# Walking Through a Nanobody Interface, Edit by Edit

The target is a Cysteine-rich secretory protein family protein from Fibrobacter.

Target sequence: MEPLTLAPEEKQTCTDKQAGDDLAENKAHGHFGACGEGAQNSGPNFNTSWRKTAIEVSDAYLKMMWEDEKALVTSGERDPNKDEDYSYIGHYLNMKGNYKTVACGITLSEDGKKGWFNVNFFRK

Starting nanobody, numbered sequentially along the chain rather than by an antibody scheme: DVQLVESGGGLVQAGGSLRLSCAASGFTFKLYAMYWGRQAPGKGREWVSGIYGVSGDTAYASSVKGRFTISRDNAKNTLYLQMNNLKPEDTALYYCVKAKYASPFDIDNEDNYDYWGQGTQVTVSS

Predicted structure:
Amino acid sequence: MEPLTLAPEEKQTCTDKQAGDDLAENKAHGHFGACGEGAQNSGPNFNTSWRKTAIEVSDAYLKMMWEDEKALVTSGERDPNKDEDYSYIGHYLNMKGNYKTVACGITLSEDGKKGWFNVNFFRK
Amino acid sequence: DVQLVESGGGLVQAGGSLRLSCAASGFTFKLYAMYWGRQAPGKGREWVSGIYGVSGDTAYASSVKGRFTISRDNAKNTLYLQMNNLKPEDTALYYCVKAKYASPFDIDNEDNYDYWGQGTQVTVSS
């Protein structure tokens, strides 16, 4: 499997702002394309009760998007070729897709109890 | 048919402990995130704790962190909640939930809850 590498800092900054904009409108993928991304994984309204840092949040959600959704595919519970199953395994499919770089953006609500996590995938 | 059956509730004095169980059937238990929720008298439903499928991560509401422990036994298709140092504020109907998604977000949004049981009553006296 070819590893994704980090996108340039300008993409990281854009992805952070995008997560904030999506949180403000409470709309997943609400600004899709704003950073030039070809695909996006979104973790809307995540709970901050057990994770304190951006690294902890990013690591946990990326692990779940990959490991838990992959298990649905490898077990046969969901079919990557069926459109109706995309909502269950789409994060995994984007991470498996033919992208070269990635940026992760995260923001917290004003009271700090909720957050928004976006992963933007780029062809370059 | 998916069924979720909770047990282990009861009356306990403050500072005491209880262990709740949720027997699950009708789906491939190990693949799905499972939650405990609760509803106190006159209040809305509240997410309490979750445990994810293959990744195995656990999460807790701030009001119970350090006192409650969620666990699962995939061989027995059973979800558990060990509740220690119980407080009168923990008095509620506790129910287990099968999450709709393997990697669930927005855990307070019940649109992401696939199935839940009837619940088991926990009453903590002061």
């Amino acid at each position: 499997m070819e590893p994704l590498t980090l996108a340039p800092e300008e993409k990281q900054t854009c992805t952070d702002k995008q997560a904030g904009d999506d949180l403000a409108e409470n709309k997943a993928h609400g600004h899709f394309g704003a950073c030039g991304e070809g695909a996006q994984n979104s973790g809307p309204n995540f709970n901050t009760s057990w994770r304190k840092t951006a690294i902890e949040v990013s690591d946990a959600y990326l692990k779940m998007m990959w490991e838990d959704e992959k298990a649905l595919v490898t077990s046969g519970e969901r079919d990557p070729n069926k459109d109706e199953d995309y909502s269950y395994i789409g994060h995994y499919l984007n991470m498996k897709g033919n992208y070269k770089t990635v940026a992760c953006g995260i923001t917290l609500s004003e009271d700090g109890k909720k957050g928004w996590f976006n992963v933007n995938f780029f062809r370059k | 048919d998916v069924q979720l059956v909770e047990s282990g509730g009861g009356l306990v004095q403050a500072g005491g402990s209880l262990r709740l169980s949720c027997a699950a059937s009708g789906f491939t238990f190990k693949l799905y995130a499972m939650y405990w929720g609760r509803q106190a008298p006159g209040k809305g439903r509240e997410w309490v704790s979750g445990i994810y499928g293959v990744s195995g991560d656990t999460a807790y509401a701030s009001s119970v962190k350090g006192r409650f422990t969620i666990s699962r036994d995939n061989a027995k298709n059973t979800l558990y909640l060990q509740m220690n140092n119980l407080k009168p504020e923990d008095t509620a109907l506790y129910y287990c939930v099968k999450a709709k998604y393997a990697s669930p977000f927005d855990i307070d949004n019940e649109d992401n809850y696939d199935y839940w049981g009837q619940g088991t009553q926990v009453t903590v006296s002061s």

Every structure and every effect on binding described here is computed by a prediction model, not measured in a laboratory.

## CDR2 meets CDR3: positions 53 and 103

The first variant carries two edits, Gly53Ser in CDR2 and Ser103Ile in CDR3. For this binder, the pair is predicted to be roughly binding-neutral, so the starting design remains the running best. Binder Ser103 sits against the target's Met64 and Glu69 and hydrogen-bonds to Glu69. Ile103 gives up that hydrogen bond but reaches more of the surface, touching the target's Tyr61, Met64, Met65 and Glu69. Position 53 stays at the edge of the target's Asp68 with either residue. A plausible reading is that the added greasy contact and the lost polar one roughly cancel.

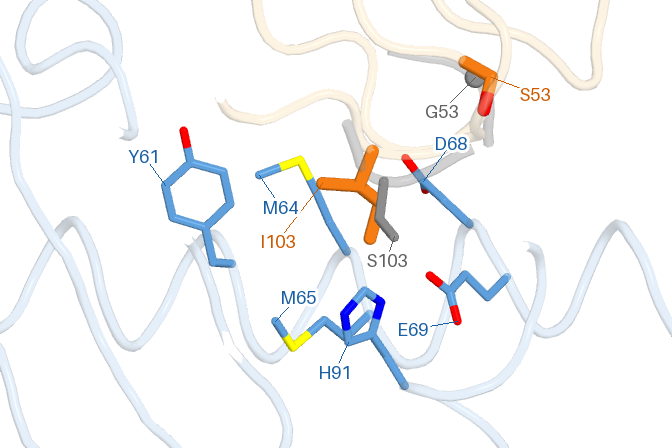
Close-up of Ser103Ile and Gly53Ser, with the old side chains in gray, the new ones in orange, and target residues including Tyr61, Met64, Met65, Asp68 and Glu69 in blue. Here and below, any dashes link polar atoms that lie close in one sampled model; a bond that most other predictions lack is treated as absent in the text.

## Position 52 in CDR2

Change: Tyr52Arg. Predicted effect on the binder's hold on the target: looser. The running best stays as it was. Binder Tyr52 lies against the target's Trp50 and Met64. Arg52 keeps Met64 but loses Trp50, and its positive charge comes close to the target's Arg51, which is also positive. Nearby, binder Ser103 switches its hydrogen bond from the target's Glu69 to Asp68. The likely trouble is that an aromatic contact is exchanged for a charge near a like charge.

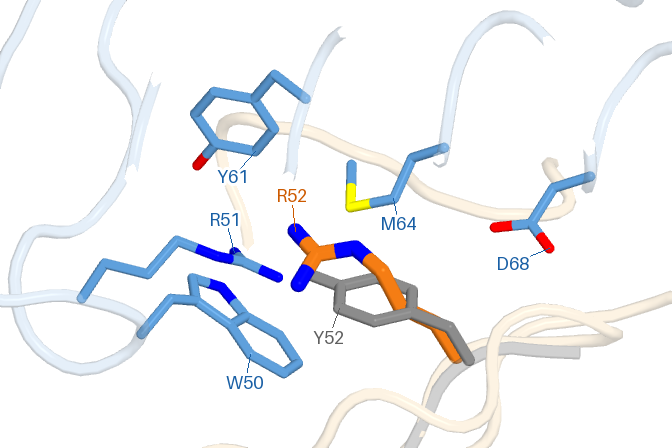
Close-up of Tyr52Arg, with target residues Trp50, Arg51, Tyr61, Met64 and Asp68.

The next variant tries the other long, positively charged residue. Tyr52Lys within the binding region of the binder is predicted to strongly disfavor binding to the target, and it is not carried forward. The model does not settle on a reliable placement for this variant, so there are no new contacts to compare with Tyr52's packing on the target's Trp50 and Met64. The result is at least consistent with the idea that this spot prefers an aromatic ring to a positive charge.

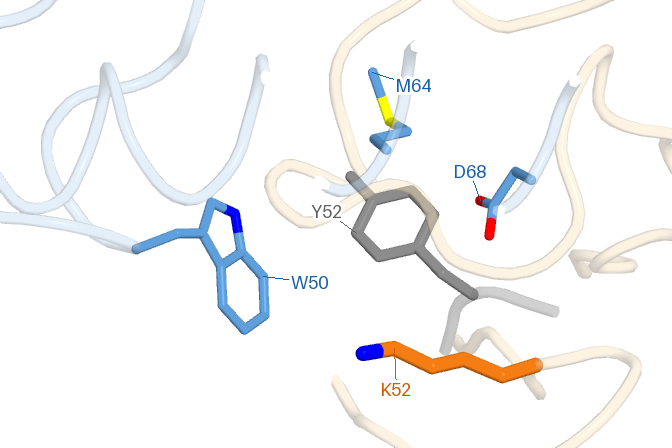
Close-up of Tyr52Lys, with target residues Trp50, Met64 and Asp68.

## The CDR3 loop, and a CDR1 neighbor

Three CDR3 edits come together here: Ser103Ile, Pro104Val and Ile107Pro. Relative to the running best, the trio is predicted to strengthen the association with the target, and this variant becomes the new running best. Ile103 trades the hydrogen bond to the target's Glu69 for packing on Met64, Met65 and Glu69. Val104 has no steady contact with the target, and Pro107 loses the packing that Ile107 had on the target's Asn47. Binder Ala102 also moves off Glu69. The greasy Ile103 against two methionines may contribute, but the three edits are not separated, so none can claim the gain.

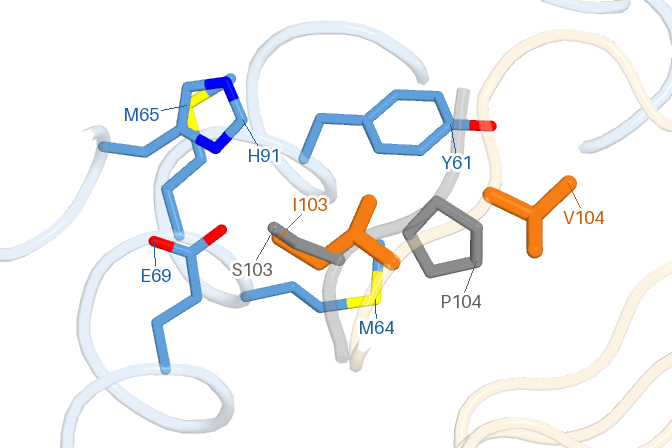
Close-up of Ser103Ile and Pro104Val, with target residues Tyr61, Met64, Met65, Glu69 and His91.

The following variant combines Thr28Pro in CDR1 with Ile103Phe and Phe105Tyr in CDR3. When these edits are introduced into the running best, predicted binding declines sharply, and they are dropped. In the running best, binder Thr28 hydrogen-bonds to the target's Glu77, Ile103 sits on Met64, Met65 and Glu69, and Phe105 packs among Gly43, Pro44, Tyr61, Met65 and His91. The variant has no dependable predicted placement, so its contacts cannot explain the loss or show which edit matters most.

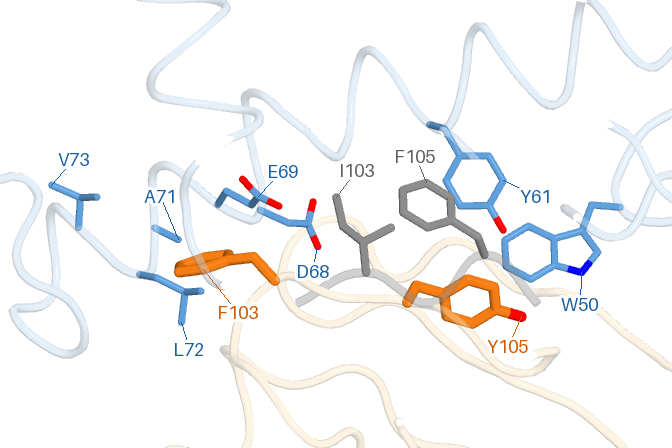
Close-up of Ile103Phe and Phe105Tyr, with the variant laid onto the earlier design's pose; target residues drawn include Tyr61, Asp68, Glu69 and Leu72.

## Position 57 in CDR2

For this binder, Asp57Tyr is predicted to help binding, and it is carried forward into the new running best. Binder Asp57 forms a salt bridge with the target's Arg51 and touches Met64. Tyr57 gives up the salt bridge but spreads over the target's Trp50, Arg51, Ala60, Lys63 and Met64. Because this is a single edit, the gain belongs to it. The likely reason is that broad aromatic packing is worth more here than one charge pair.

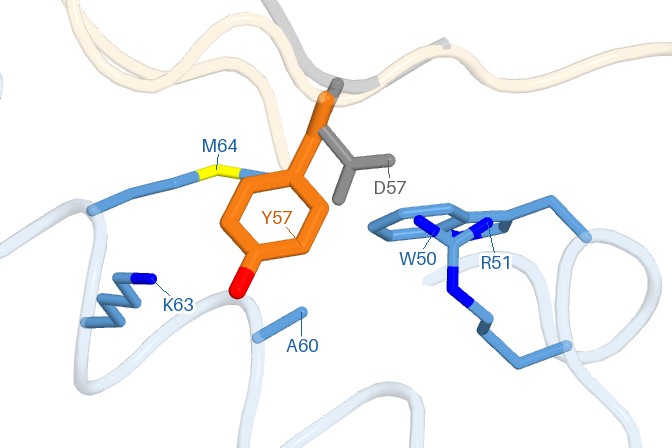
Close-up of Asp57Tyr, with target residues Trp50, Arg51, Ala60, Lys63 and Met64.

Change: Tyr57Trp. Predicted effect on the binder's hold on the target: looser. Tyr57 stays in the running best. Trp57 still packs on the target's Trp50, Arg51, Ala60 and Met64, and only the contact with Lys63 disappears. That is a small difference, so the contacts explain the result only in part. Perhaps the larger ring system is simply too bulky for this spot.

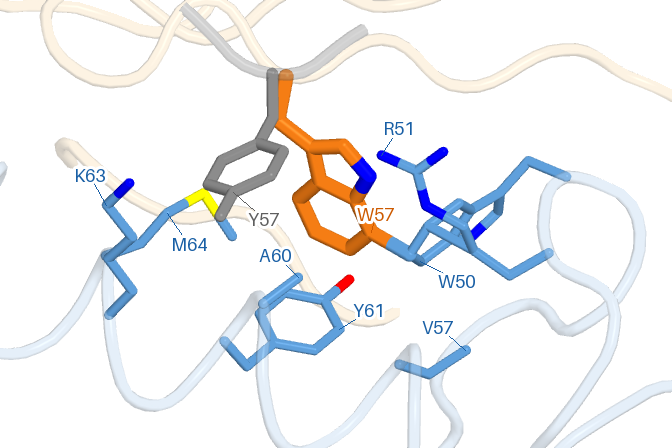
Close-up of Tyr57Trp, with target residues including Trp50, Arg51, Ala60, Lys63 and Met64.

## The CDR3 core and its surroundings

The next variant changes three CDR3 residues: Tyr101Phe, Ile103Trp and Phe105Tyr. Together, within the binding region of the binder, they are predicted to strongly disfavor binding to the target, and the running best is unchanged. Phe101 keeps the target's Tyr88 but loses Ser87. Trp103 holds Tyr61, Met64 and Met65, adds His91, and hydrogen-bonds to Glu69. The biggest change is at 105. Phe105 packs on the target's Gly43, Pro44, Phe46, Tyr61, Met65, His91 and Phe117, whereas Tyr105 keeps only the first three. Backbone hydrogen bonds from binder residues 104 and 105 to the target's Tyr61 are lost too. A bulkier residue at 103 and a more polar one at 105 may both disturb this greasy patch, though the variant cannot apportion the blame.

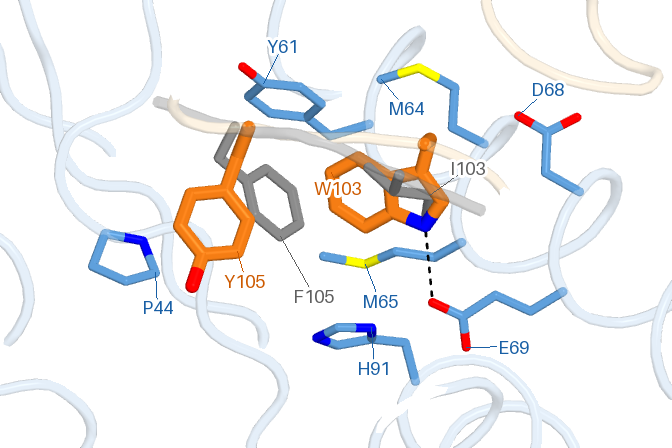
Close-up of Phe105Tyr and Ile103Trp, with target residues including Pro44, Tyr61, Met64, Met65, Glu69 and His91.

Met34Ile in CDR1 is paired next with Ala102Ser in CDR3. Relative to the running best, the pair is predicted to strengthen the association with the target, and both edits are carried forward. The contacts do not account for this. Position 34 has no steady contact with the target before or after. Ser102 still sits on the target's Asp68 but loses Ala102's packing on Leu72, and binder Leu31 loses its contact with Ser75. The gain may come from something the contacts do not show, and it cannot be assigned to either edit.

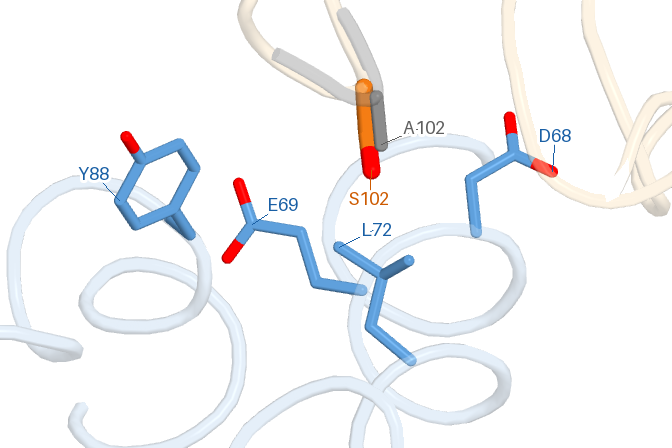
Close-up of Ala102Ser, with target residues Asp68, Glu69, Leu72 and Tyr88.

## CDR2 and its neighbors on either side

This variant holds Tyr32Leu in CDR1 with Ser55Asn and Tyr57Leu in CDR2. When the three are introduced into the running best, predicted binding declines by a large margin, and none is kept. Binder Tyr32 packs on the target's Leu72 and hydrogen-bonds to Glu77; Leu32 has no steady contact. Ser55 packs on Glu67 and hydrogen-bonds to Asp68 through both backbone and side chain, while Asn55 hydrogen-bonds to Glu67 instead. Tyr57 covers the target's Trp50, Ala60, Lys63 and Met64, but Leu57 reaches only Met64. Binder Tyr52 regains Trp50, while Ser102 loses Asp68. Leucine offers neither an aromatic ring nor a hydroxyl, which probably contributes at 32 and 57, but the three effects remain entangled.

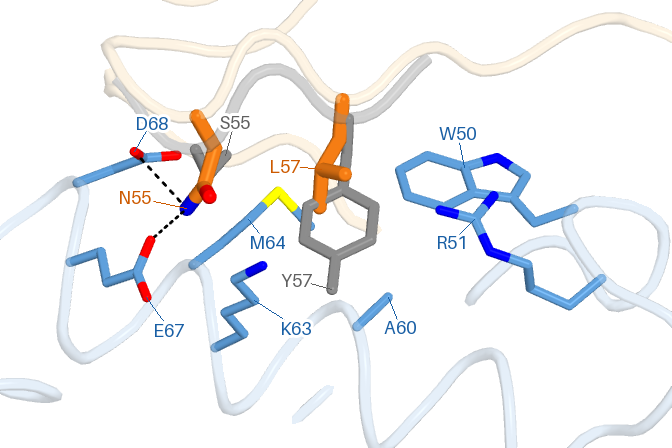
Close-up of Tyr57Leu and Ser55Asn, with target residues including Trp50, Ala60, Lys63, Met64, Glu67 and Asp68.

The next three edits are Gly53Ser and Ala59Gly in CDR2 and Pro107Ala in CDR3. For this binder, the combination is predicted to hinder binding, so the running best stands. Ser53 gains a hydrogen bond to the target's Asp68. Gly59 nearly loses the packing that Ala59 has on Trp50. Pro107 packs on Asn47, while Ala107 instead makes a hydrogen bond to it through its backbone. Elsewhere, binder Leu31 gains Ser75 and Asp108 gains a hydrogen bond to Asn47. The new polar contacts evidently do not compensate. Glycine's lack of a side chain to lay against Trp50 is one possible cause.

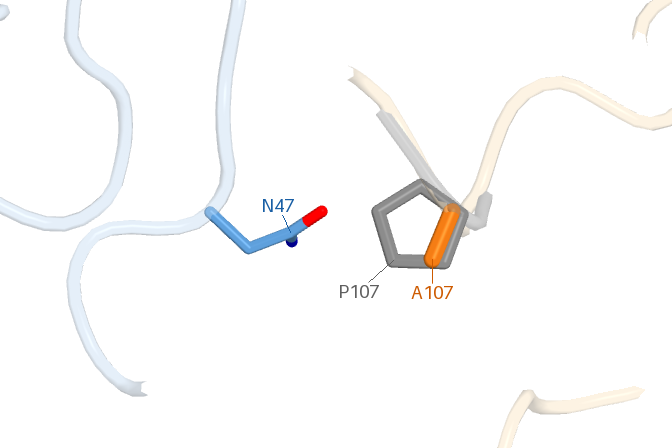
Close-up of Pro107Ala, with target residue Asn47.

Change: Val54Arg in CDR2 with Ile103Tyr in CDR3. Predicted effect on the binder's hold on the target: much looser. Neither edit is kept. Binder Val54 packs on the target's Ala71 and hydrogen-bonds to Asp68 through its backbone, and Ile103 packs on Tyr61, Met64 and Met65. No trustworthy placement emerges for the variant, so the contacts cannot say which edit does the damage. One possibility is that a long, charged arginine suits the small, greasy contact at Ala71 poorly, even with the acidic Asp68 nearby.

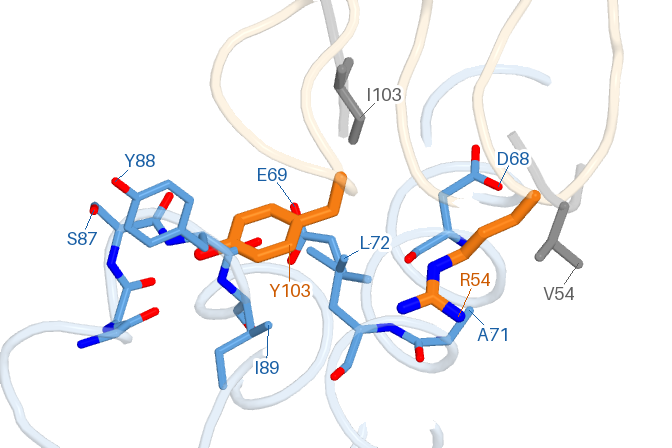
Close-up of Ile103Tyr and Val54Arg, with the variant laid onto the earlier design's pose; target residues drawn include Asp68, Glu69, Ala71, Leu72 and Tyr88.

## CDR2 at closer range

Here Gly53Ser stands alone. Within the binding region of the binder, it is predicted to have a roughly neutral influence on binding to the target, and the running best keeps Gly53. Ser53 gains a hydrogen bond to the target's Asp68, and binder Leu31 gains Ser75. Against that, Thr28 loses its hydrogen bond to Glu77, Val54 its packing on Ala71, and Val104 its backbone hydrogen bond to Tyr61. The gains and losses probably offset each other. This also suggests that the decline seen with Ala59Gly and Pro107Ala owes more to those two edits than to Gly53Ser.

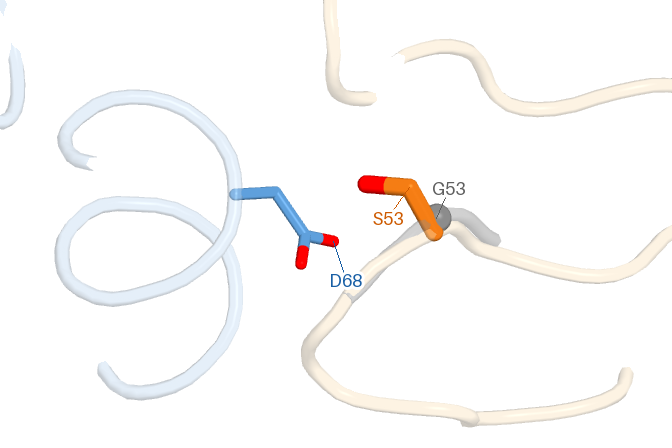
Close-up of Gly53Ser, with target residue Asp68.

Relative to the running best, Tyr57Phe is predicted to leave the association with the target about unaltered, and Tyr57 is retained. Phe57 packs on the same target residues as Tyr57: Trp50, Ala60, Lys63 and Met64. The two side chains differ only by a hydroxyl, so the aromatic ring, rather than that polar group, appears to do the work.

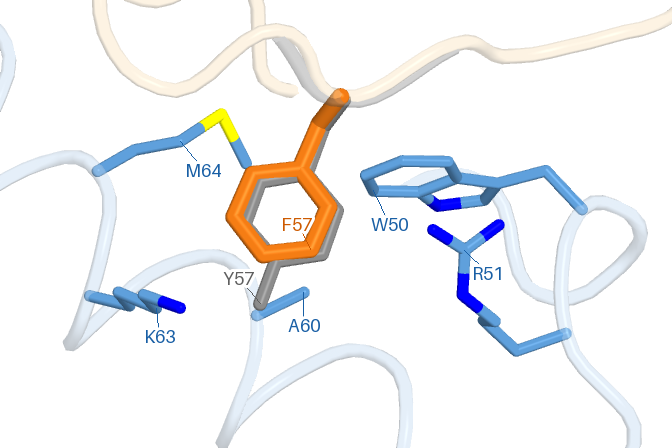
Close-up of Tyr57Phe, with target residues Trp50, Arg51, Ala60, Lys63 and Met64.

One more CDR2 variant brings together Tyr52Lys, Tyr57Ile and Thr58Ser. When these edits are introduced into the running best, predicted binding declines severely, and the running best is unchanged. Lys52 still touches the target's Met64, as Tyr52 does. Ile57 keeps Ala60, Lys63 and Met64 but loses Trp50. Position 58 only grazes Trp50 and Arg51 with either residue. In CDR3, Ile103 and the backbone of Val104 both lose Tyr61, and Phe105 loses Gly43. A few new contacts appear, including Ser55 on Lys63, without rescuing the variant. Losing aromatic character at both 52 and 57 is a likely factor, though the edits are not separated here.

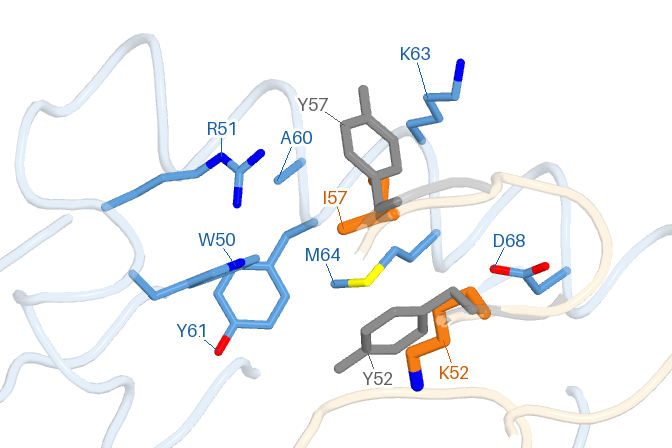
Close-up of Tyr57Ile and Tyr52Lys, with target residues including Trp50, Arg51, Ala60, Lys63 and Met64.

## The design that emerges

The overall best is the variant that added Met34Ile and Ala102Ser. Compared with the start, it carries Met34Ile, Asp57Tyr, Ala102Ser, Ser103Ile, Pro104Val and Ile107Pro, and its predicted advantage over the start is large.

Final nanobody sequence: DVQLVESGGGLVQAGGSLRLSCAASGFTFKLYAIYWGRQAPGKGREWVSGIYGVSGYTAYASSVKGRFTISRDNAKNTLYLQMNNLKPEDTALYYCVKAKYSIVFDPDNEDNYDYWGQGTQVTVSS

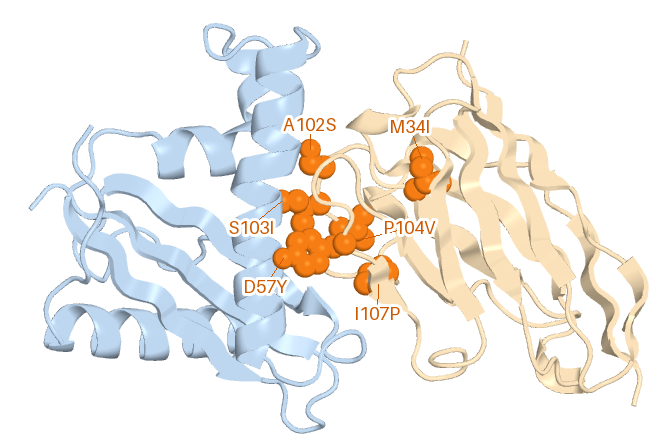
The whole final complex, with the target in pale blue, the binder in pale orange, and the side chains that differ from the start as orange spheres.

## What this target wants from a binder

The predictions favor a binder that sets aromatic and greasy side chains against the target's Trp50, Tyr61, Met64 and Met65, with polar contacts around the rim.

Position 57 gives the clearest lesson. A single aromatic ring works best: Tyr and Phe are about equal, while Asp and Trp each do worse as single changes. Leu and Ile appear only in losing combinations, so the case against them is weaker. At position 52, keep Tyr. Arg and Lys both lose when tried alone, so avoid positive charge near the target's Arg51.

In CDR3, Ile103 and Phe105 fill the greasy center. Larger aromatics at 103 and Tyr at 105 occur only in losing variants, but always alongside other edits, so treat this as a sound preference rather than a proven rule. Ile103 itself arrived in a winning trio, and an earlier pairing with Gly53Ser was about neutral.

Around the rim, the target's acidic Asp68 and Glu77 receive hydrogen bonds from binder Ser55, Thr28 and Tyr32, and the backbone of Val54 also bonds to Asp68. Small or polar residues serve well here, and Tyr32 adds packing on Leu72. Replacements at these positions were tested only in combinations, all of them losing. An extra hydrogen bond is no guarantee of improvement, as Gly53Ser shows. Binder Asp106 and Asp108 form salt bridges with the target's Lys114 in the final model; neither was varied, so keeping them is the cautious choice.